# Side-chain edits in a minibinder for a Fis-family regulator

A binder for a largely helical surface has to cover exposed nonpolar groups without stranding the charged side chains among them. That is the problem posed by this site on a putative Fis-family transcriptional regulator from *Amycolatopsis methanolica*, where aliphatic and aromatic residues lie beside arginines and glutamates.

The target sequence, which may be one domain of the protein: MIEFGRAGPQTLENLSLRVAVASEHGVGDHLVDRILAPLLAQGEFGQELVSSLDAFLAAGMNTAAAAKVLVIHPNTVRYRINQAKHLSGRKLESAQDISEVGWALRRHEWKSRARRLRDSGG

The starting minibinder, 89 residues long: SESESESESGSMSDEEFDKYLSIAKDESKSLSVRLDALEKLLEYLKKTNSLKQAVKVFMVYLDIALEYDDDNPEIIRIGREIIKILFKN

Predicted starting complex, target first:
């Protein structure tokens, strides 16, 4: 009971710090597990959700701009973003959601980039 | 002219924002140049508190943070500043 009054601010500060330094402590892997795993469990559809969510955030949460990048109809982007919100439980209306989802998306992408850089020989 | 642009100190034009964002995104530029662009974007964001613009900057920042050494203190400091801006909204 008493713990409810202290959990919110400490949780936000803790998450903010972990996002800023996440690779050092493995925090990014926990965010991927909590946020992206429900999406990825949907197979190929889940991979489309992740890609669409990534393009959406990178475009500043703009459906039309994301649709141009993905080369699909804006209605498809809207549908996918709504499904991603539903499955992840993240409405993308708070700074906490945006920062944690953004980090999870980039961490998920990063492993492929880091592997390519090491494998390219240069 | 350039002095007129600088005297508009509370506001960066949308074109200037996009210019610095493009510089920060450009993997062909040195880390120093990319971080300098992020610093200019941070100065702008501190005044506007635009969530949509902060999200764009944050996603570019994350690319840099994951591409380079995670222990880099300048990268970490910039990330904390962006997070502070996000949490003001």
């Amino acid at each position: 009971m008493i713990e409810f009054g202290r959990a919110g601010p400490q949780t936000l500060e803790n998450l903010s710090l972990r996002v800023a330094v996440a690779s050092e402590h493995g925090v990014g892997d926990h965010l991927v597990d909590r946020i992206l795993a429900p999406l990825l469990a949907q197979g190929e559809f889940g991979q489309e959700l992740v890609s669409s969510l990534d393009a959406f955030l990178a475009a500043g949460m703009n459906t039309a701009a994301a649709a141009k990048v993905l080369v699909i109809h804006p209605n498809t982007v809207r549908y996918r973003i709504n499904q991603a919100k539903h499955l992840s439980g993240r409405k993308l209306e708070s700074a906490q959601d945006i920062s944690e989802v953004g980090w999870a998306l980039r961490r998920h992408e990063w492993k492929s980039r880091a592997r390519r850089l090491r494998d390219s020989g240069g | 002219s350039e002095s007129e642009s600088e005297s508009e100190s509370g506001s960066m034009s949308d074109e200037e924002f996009d210019k610095y964002l493009s510089i920060a995104k450009d993997e062909s530029k040195s880390l120093s140049v990319r971080l300098d662009a992020l610093e200019k974007l941070l100065e702008y964001l501190k005044k506007t508190n635009s969530l949509k613009q902060a999200v764009k900057v944050f996603m570019v920042y994350l690319d840099i943070a994951l591409e380079y050494d995670d222990d880099n203190p300048e990268i970490i400091r910039i990330g904390r500043e962006i997070i502070k801006i996000l949490f003001k909204n």

All structures here are computed, and every gain, loss or tie is likewise an estimate and not a measurement.

The binder initially lays helix 3 along a stretch of target surface running from L57 to W110, while helix 4 reaches target V19, V21, A95 and Q96. Edits always refer to binder residues. Each mutant is made from, and compared with, the best design so far, called the current lead.

## 1. F58W/M59E

F58W/M59E is strongly disfavored by the calculation. In the starting design, these helix 3 residues meet the target side by side: F58 rests on target S99, and M59 on target L57, A58, G102 and R106. The mutant has no reliable pose. A larger ring may crowd the interface, or glutamate may be costly to bury where methionine lay, but the two effects cannot be separated.

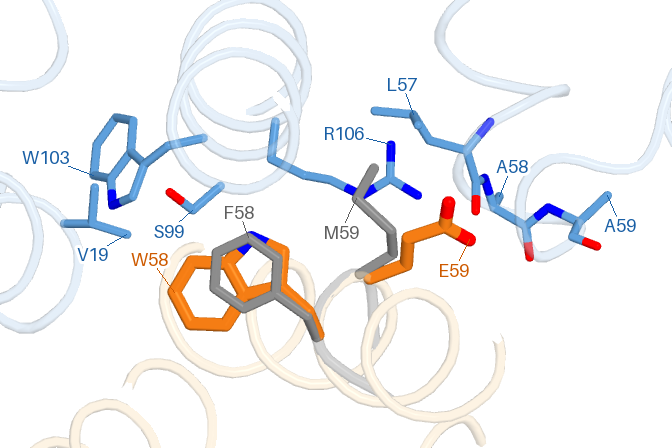
M59E and F58W laid onto the earlier pose near target L57, S99 and R106, with old side chains gray, new ones orange and target residues blue. The close-ups each come from a single predicted structure, whose polar contacts are dashed; the text counts only contacts that most of the models share.

## 2. V55L/I83V

With V55L/I83V, the modelled interface deteriorates sharply. Binder V55, on helix 3, sits against target L57, M61 and I98, while I83, on helix 4, covers target V19. Both edits preserve nonpolar character, yet no dependable complex emerges, suggesting that shape matters at one or both positions.

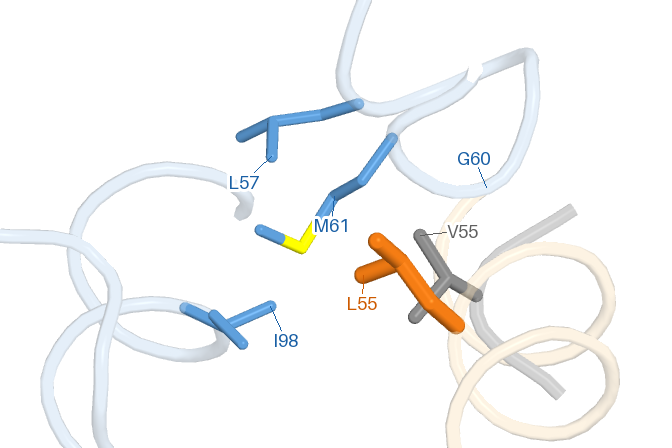
V55L beside target L57, G60, M61 and I98.

## 3. Y61F/L66R

The Y61F/L66R mutant is predicted to bind far worse. On helix 3, binder Y61 only grazes target A20, whereas L66 lies against target W103, R106, R107 and W110 and makes a backbone hydrogen bond to W110. The mutant cannot be placed with confidence. Bringing a positive charge toward the target's arginines is the likelier problem, although the lost tyrosine hydroxyl may contribute.

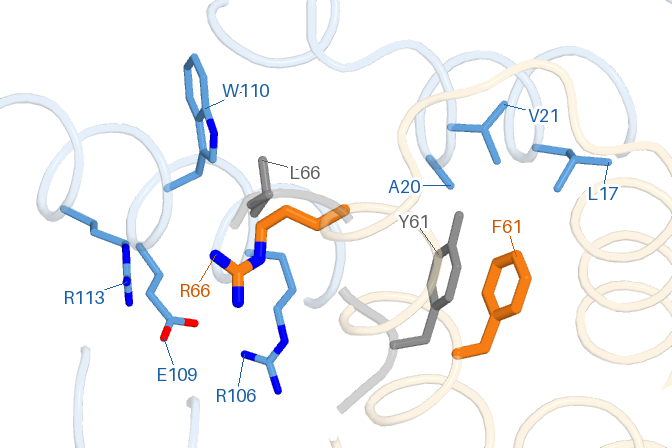
L66R and Y61F with target A20, R106, E109 and W110.

## 4. V55F/L86F

V55F/L86F underperforms badly in silico. One ring replaces the valine nestled against target L57, M61 and I98; the other replaces a helix 4 leucine that just brushes target A95. The binding mode becomes uncertain. As with V55L, position 55 may lack room for a larger group, though again a second edit could be responsible.

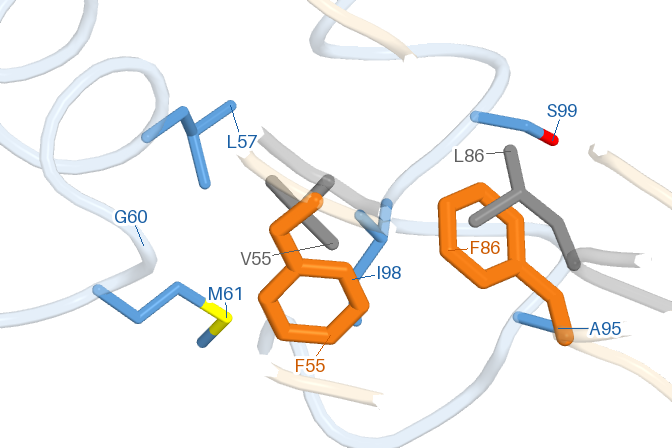
V55F and L86F near target L57, M61, A95 and I98.

## 5. K56Q

K56Q leaves predicted binding about the same. Glutamine at this helix 3 position lies against target A59 and G60 just as lysine does, which suggests that the positive charge is dispensable. Binder E67 gains a contact with target W110, to no evident benefit, and the starting design remains the current lead.

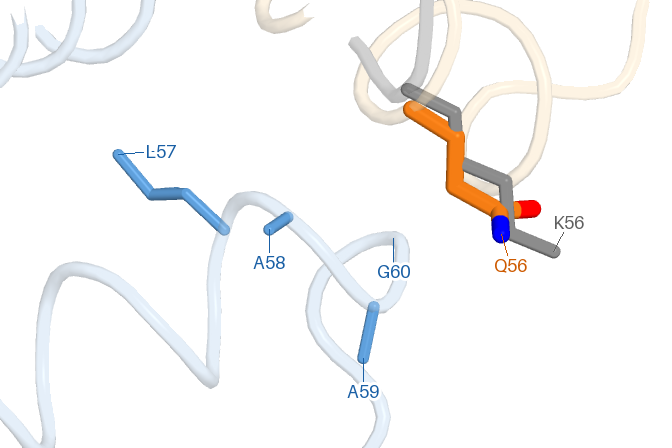
K56Q alongside target A59 and G60.

## 6. K56E/L66I

The calculation disfavors K56E/L66I. Binder E56 keeps target A59 but loses G60, and I66 keeps target W103 and W110 but loses R106, R107 and the backbone hydrogen bond. Elsewhere, binder V55 leaves target I98, and binder D63 approaches the like-charged target E109. Helix 3 appears less well seated, but neither edit can be singled out.

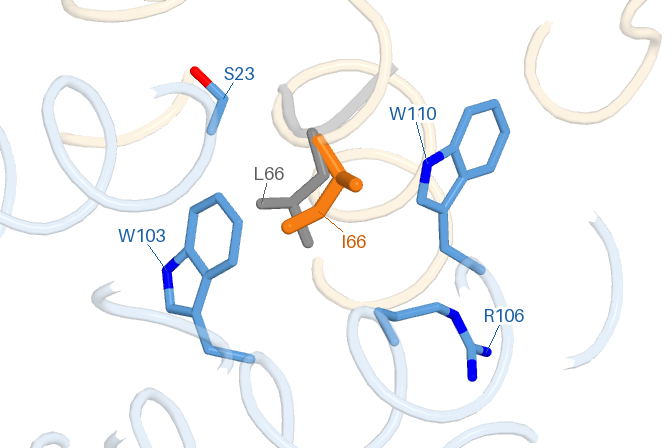
L66I near target W103, R106 and W110, with the old binder laid onto the new pose.

## 7. L66W/L86H

Predicted binding falls steeply for L66W/L86H, and no credible pose remains. An indole may be too bulky for the space that binder L66 occupies between target W103 and W110. The accompanying histidine puts a polar ring near target A95, where leucine makes only marginal contact, and could also play a part.

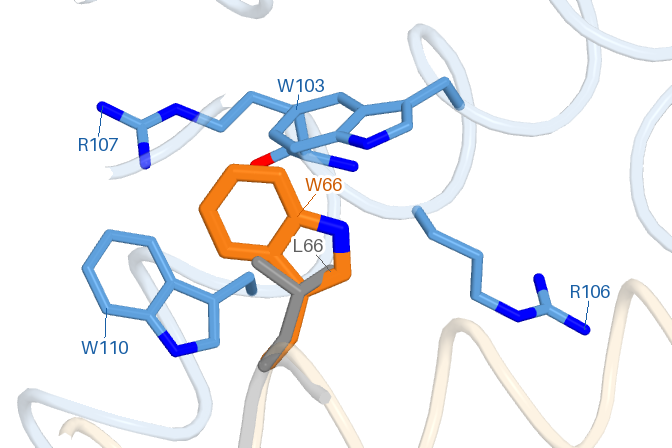
L66W laid onto the earlier pose among target W103, R106, R107 and W110.

## 8. F58S

F58S alone makes the modelled interface deteriorate severely. The binder's phenyl ring, which lies on target S99, gives way to a small hydroxyl-bearing group, and the complex is no longer well defined. The ring probably supplies nonpolar bulk needed at the interface, within the binder's own fold, or both.

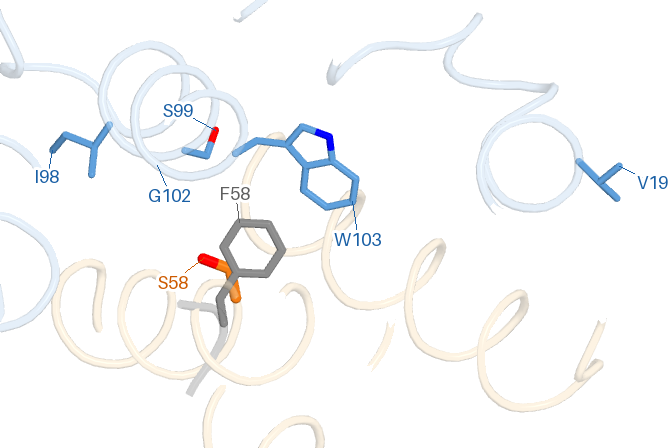
F58S facing target V19, S99, G102 and W103.

## 9. D63V/G79F

The calculation weighs heavily against D63V/G79F. Valine cannot form the salt bridge that binder D63, on helix 3, makes with target R106. G79, on helix 4, has no persistent target contact, but a phenyl ring there demands space that glycine does not. Either edit could explain why no trustworthy pose is found.

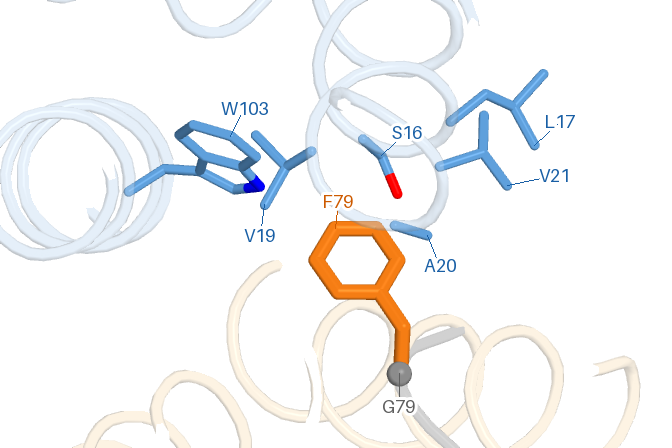
G79F laid onto the earlier pose near target S16, V19, A20 and W103.

## 10. L66T

L66T is predicted to bind much worse, and its placement on the target is unresolved. This single edit shows that binder position 66 is sensitive in its own right. Threonine is shorter and more polar than leucine, and presumably covers target W103, W110 and the neighboring arginine stems poorly.

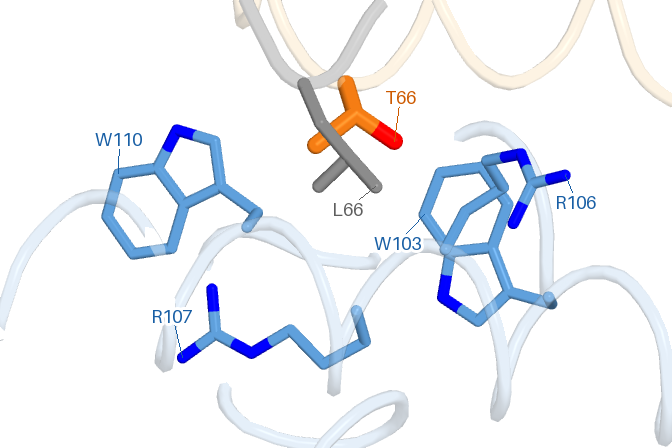
L66T with target W103, R106, R107 and W110.

## 11. D71R

D71R outperforms the starting design in silico and becomes the current lead. Binder D71, in the loop between helices 3 and 4, lies close to target E24, another negative charge. R71 makes no lasting target contact, so the gain probably reflects relief of repulsion and not a new salt bridge. Binder E67 also meets target W110, although that contact brings no gain in K56Q.

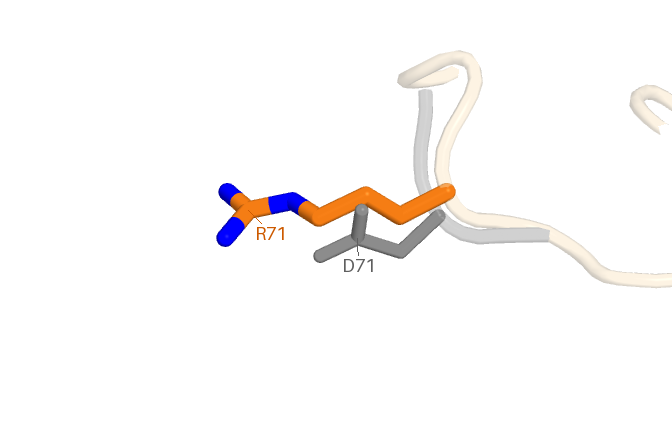
D71R with the old binder laid onto the new pose and no target residue close enough to draw.

## 12. D63Y

D63Y underperforms the current lead by a wide margin, leaving no convincing pose. Tyrosine removes the binder carboxylate that pairs with target R106 and adds a large ring. Together with the D63V mutant, this points to a need for the salt bridge, though crowding may add to the loss.

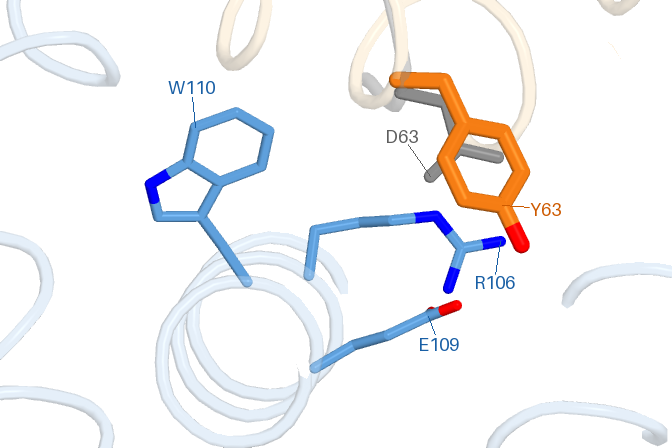
D63Y near target R106, E109 and W110.

## 13. R80A/F87Y

The modelled interface improves with R80A/F87Y, and both helix 4 edits are carried forward. Binder R80 has no stable target contact, whereas A80 sits on target L15 and S16. Y87 retains the phenylalanine's contact with target A95 and adds L15. Binder I76 now reaches target S16, while target R106 gains a backbone hydrogen bond with binder M59 and packing with binder D63. The smaller alanine may let helix 4 settle closer, but credit belongs to the pair.

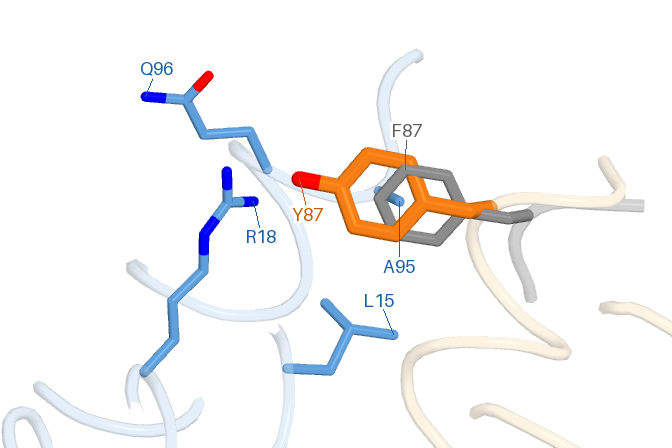
F87Y among target L15, R18, A95 and Q96.

## 14. D70S/R77K

The calculation is essentially indifferent to D70S/R77K. In the binder loop, S70 touches target S23, which D70 does not consistently reach in the current lead. On helix 4, K77 gives up the arginine's faint contact with target S16. These small changes may be unimportant or may cancel, and neither edit is kept.

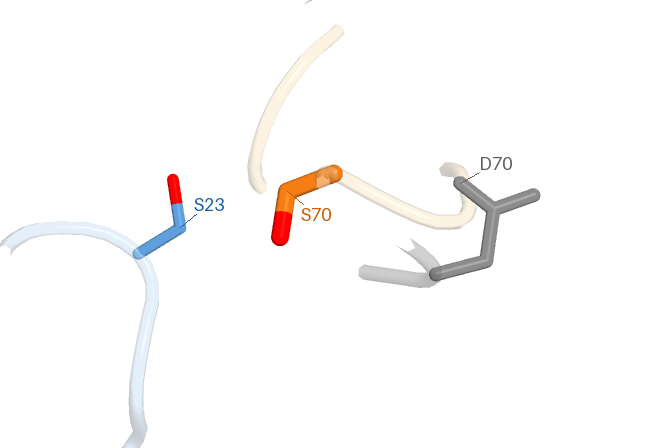
D70S beside target S23, with the old binder laid onto the new pose.

## 15. E2K

E2K performs on a par with the current lead in silico. Neither glutamate nor lysine at this position in the binder's N-terminal loop engages the target steadily, so the charge reversal plausibly has little to act on. The edit is dropped.

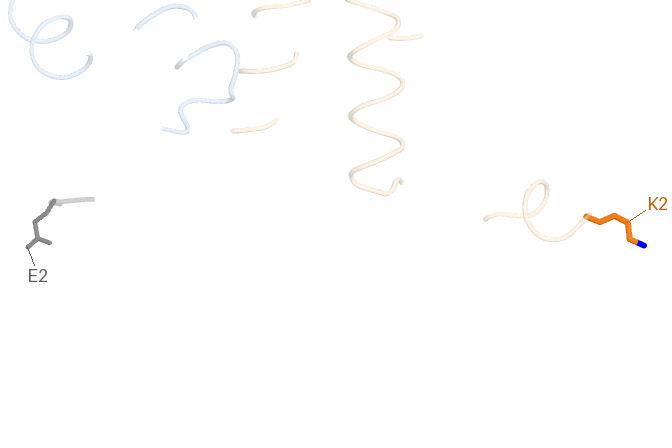
E2K with the old binder laid onto the new pose and no target residue within drawing range.

## 16. K52S/L66I

K52S/L66I is favored by the calculation and becomes the current lead. On helix 3, binder S52 keeps the lysine's contact with target G60 and adds a hydrogen bond to its backbone. I66 stays on target R106 and W110 but loses W103. The new bond is a plausible source of the gain, though the edits are not tested separately. Since L66I also occurs in the disfavored K56E/L66I, isoleucine is best read as tolerated in this setting.

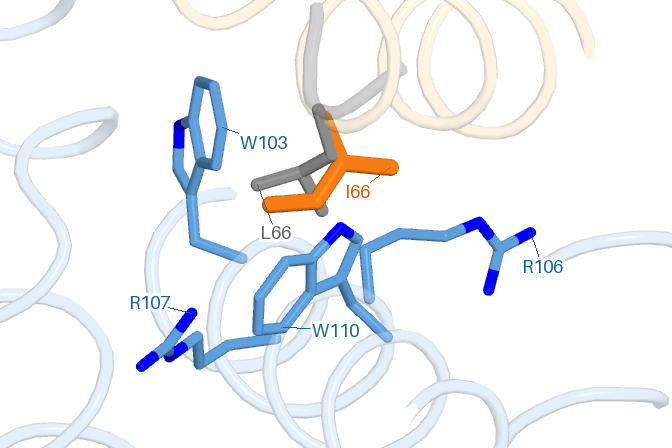
L66I against target W103, R106, R107 and W110.

## 17. L62V

With L62V, the modelled interface neither improves nor deteriorates appreciably. The shorter helix 3 side chain keeps target W103 and R106 but loses G102. Binder F58 and Y61 gain contact with target W103, and binder M59 with target L105. Binder D63 moves away from target E109, while binder I76 loses target V19. The repacking seems to balance out, and leucine is retained.

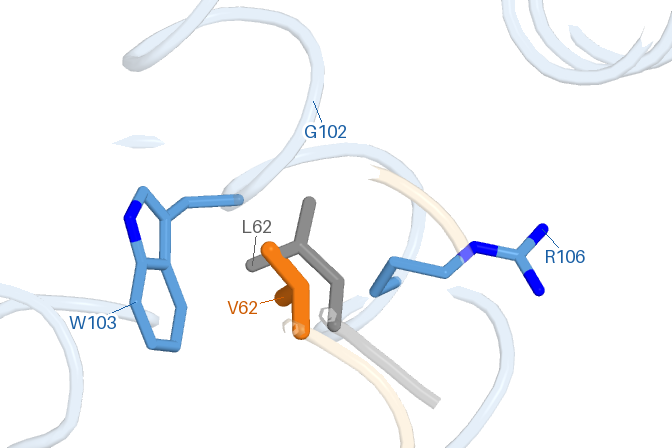
L62V next to target G102, W103 and R106.

## The resulting design and what the target asks of a binder

The best design overall carries K52S/L66I/D71R/R80A/F87Y. It is predicted to bind far better than the starting design, and its interface is modelled with confidence.

Its sequence: SESESESESGSMSDEEFDKYLSIAKDESKSLSVRLDALEKLLEYLKKTNSLSQAVKVFMVYLDIAIEYDDRNPEIIRIGAEIIKILYKN

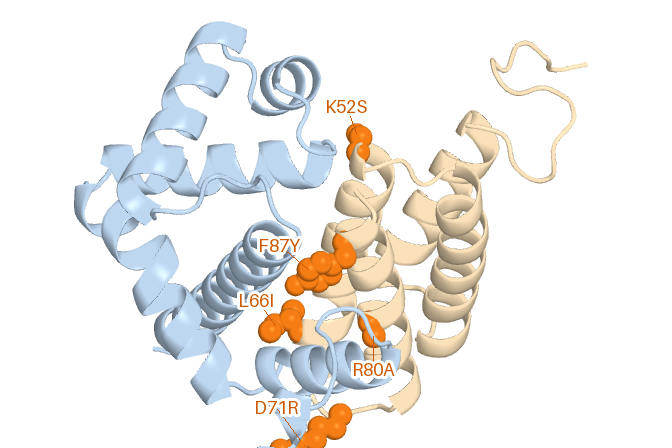
The whole final complex, with the target pale blue, the binder pale orange and side chains that differ from the start shown as orange spheres.

The predictions favor a closely fitted, mostly nonpolar face on binder helix 3. Position 58 appears to need a large hydrophobic group such as phenylalanine over target S99, and position 66 a leucine or isoleucine against target R106 and W110. Position 62 accepts leucine or valine beside target W103. V55 and M59, which flank target L57, are best kept, although the evidence comes only from paired edits.

Among polar contacts, the calculations support aspartate at binder position 63, paired with target R106, and arginine in place of aspartate at 71, near target E24. Serine at 52, bonded to the target G60 backbone, is favored in combination with I66. On helix 4, alanine at 80 and tyrosine at 87 are favored together. Both lie on target L15, and in the final model binder Y87 also hydrogen-bonds to target R18.

The edits to avoid on these predictions are those that put a small polar residue at binder position 58 or 66, remove the carboxylate at 63, or restore the negative charge at 71. Less certainly, extra bulk at 55, 58, 66 or 79 and charge at 59 or 66 also appear to suit this target poorly.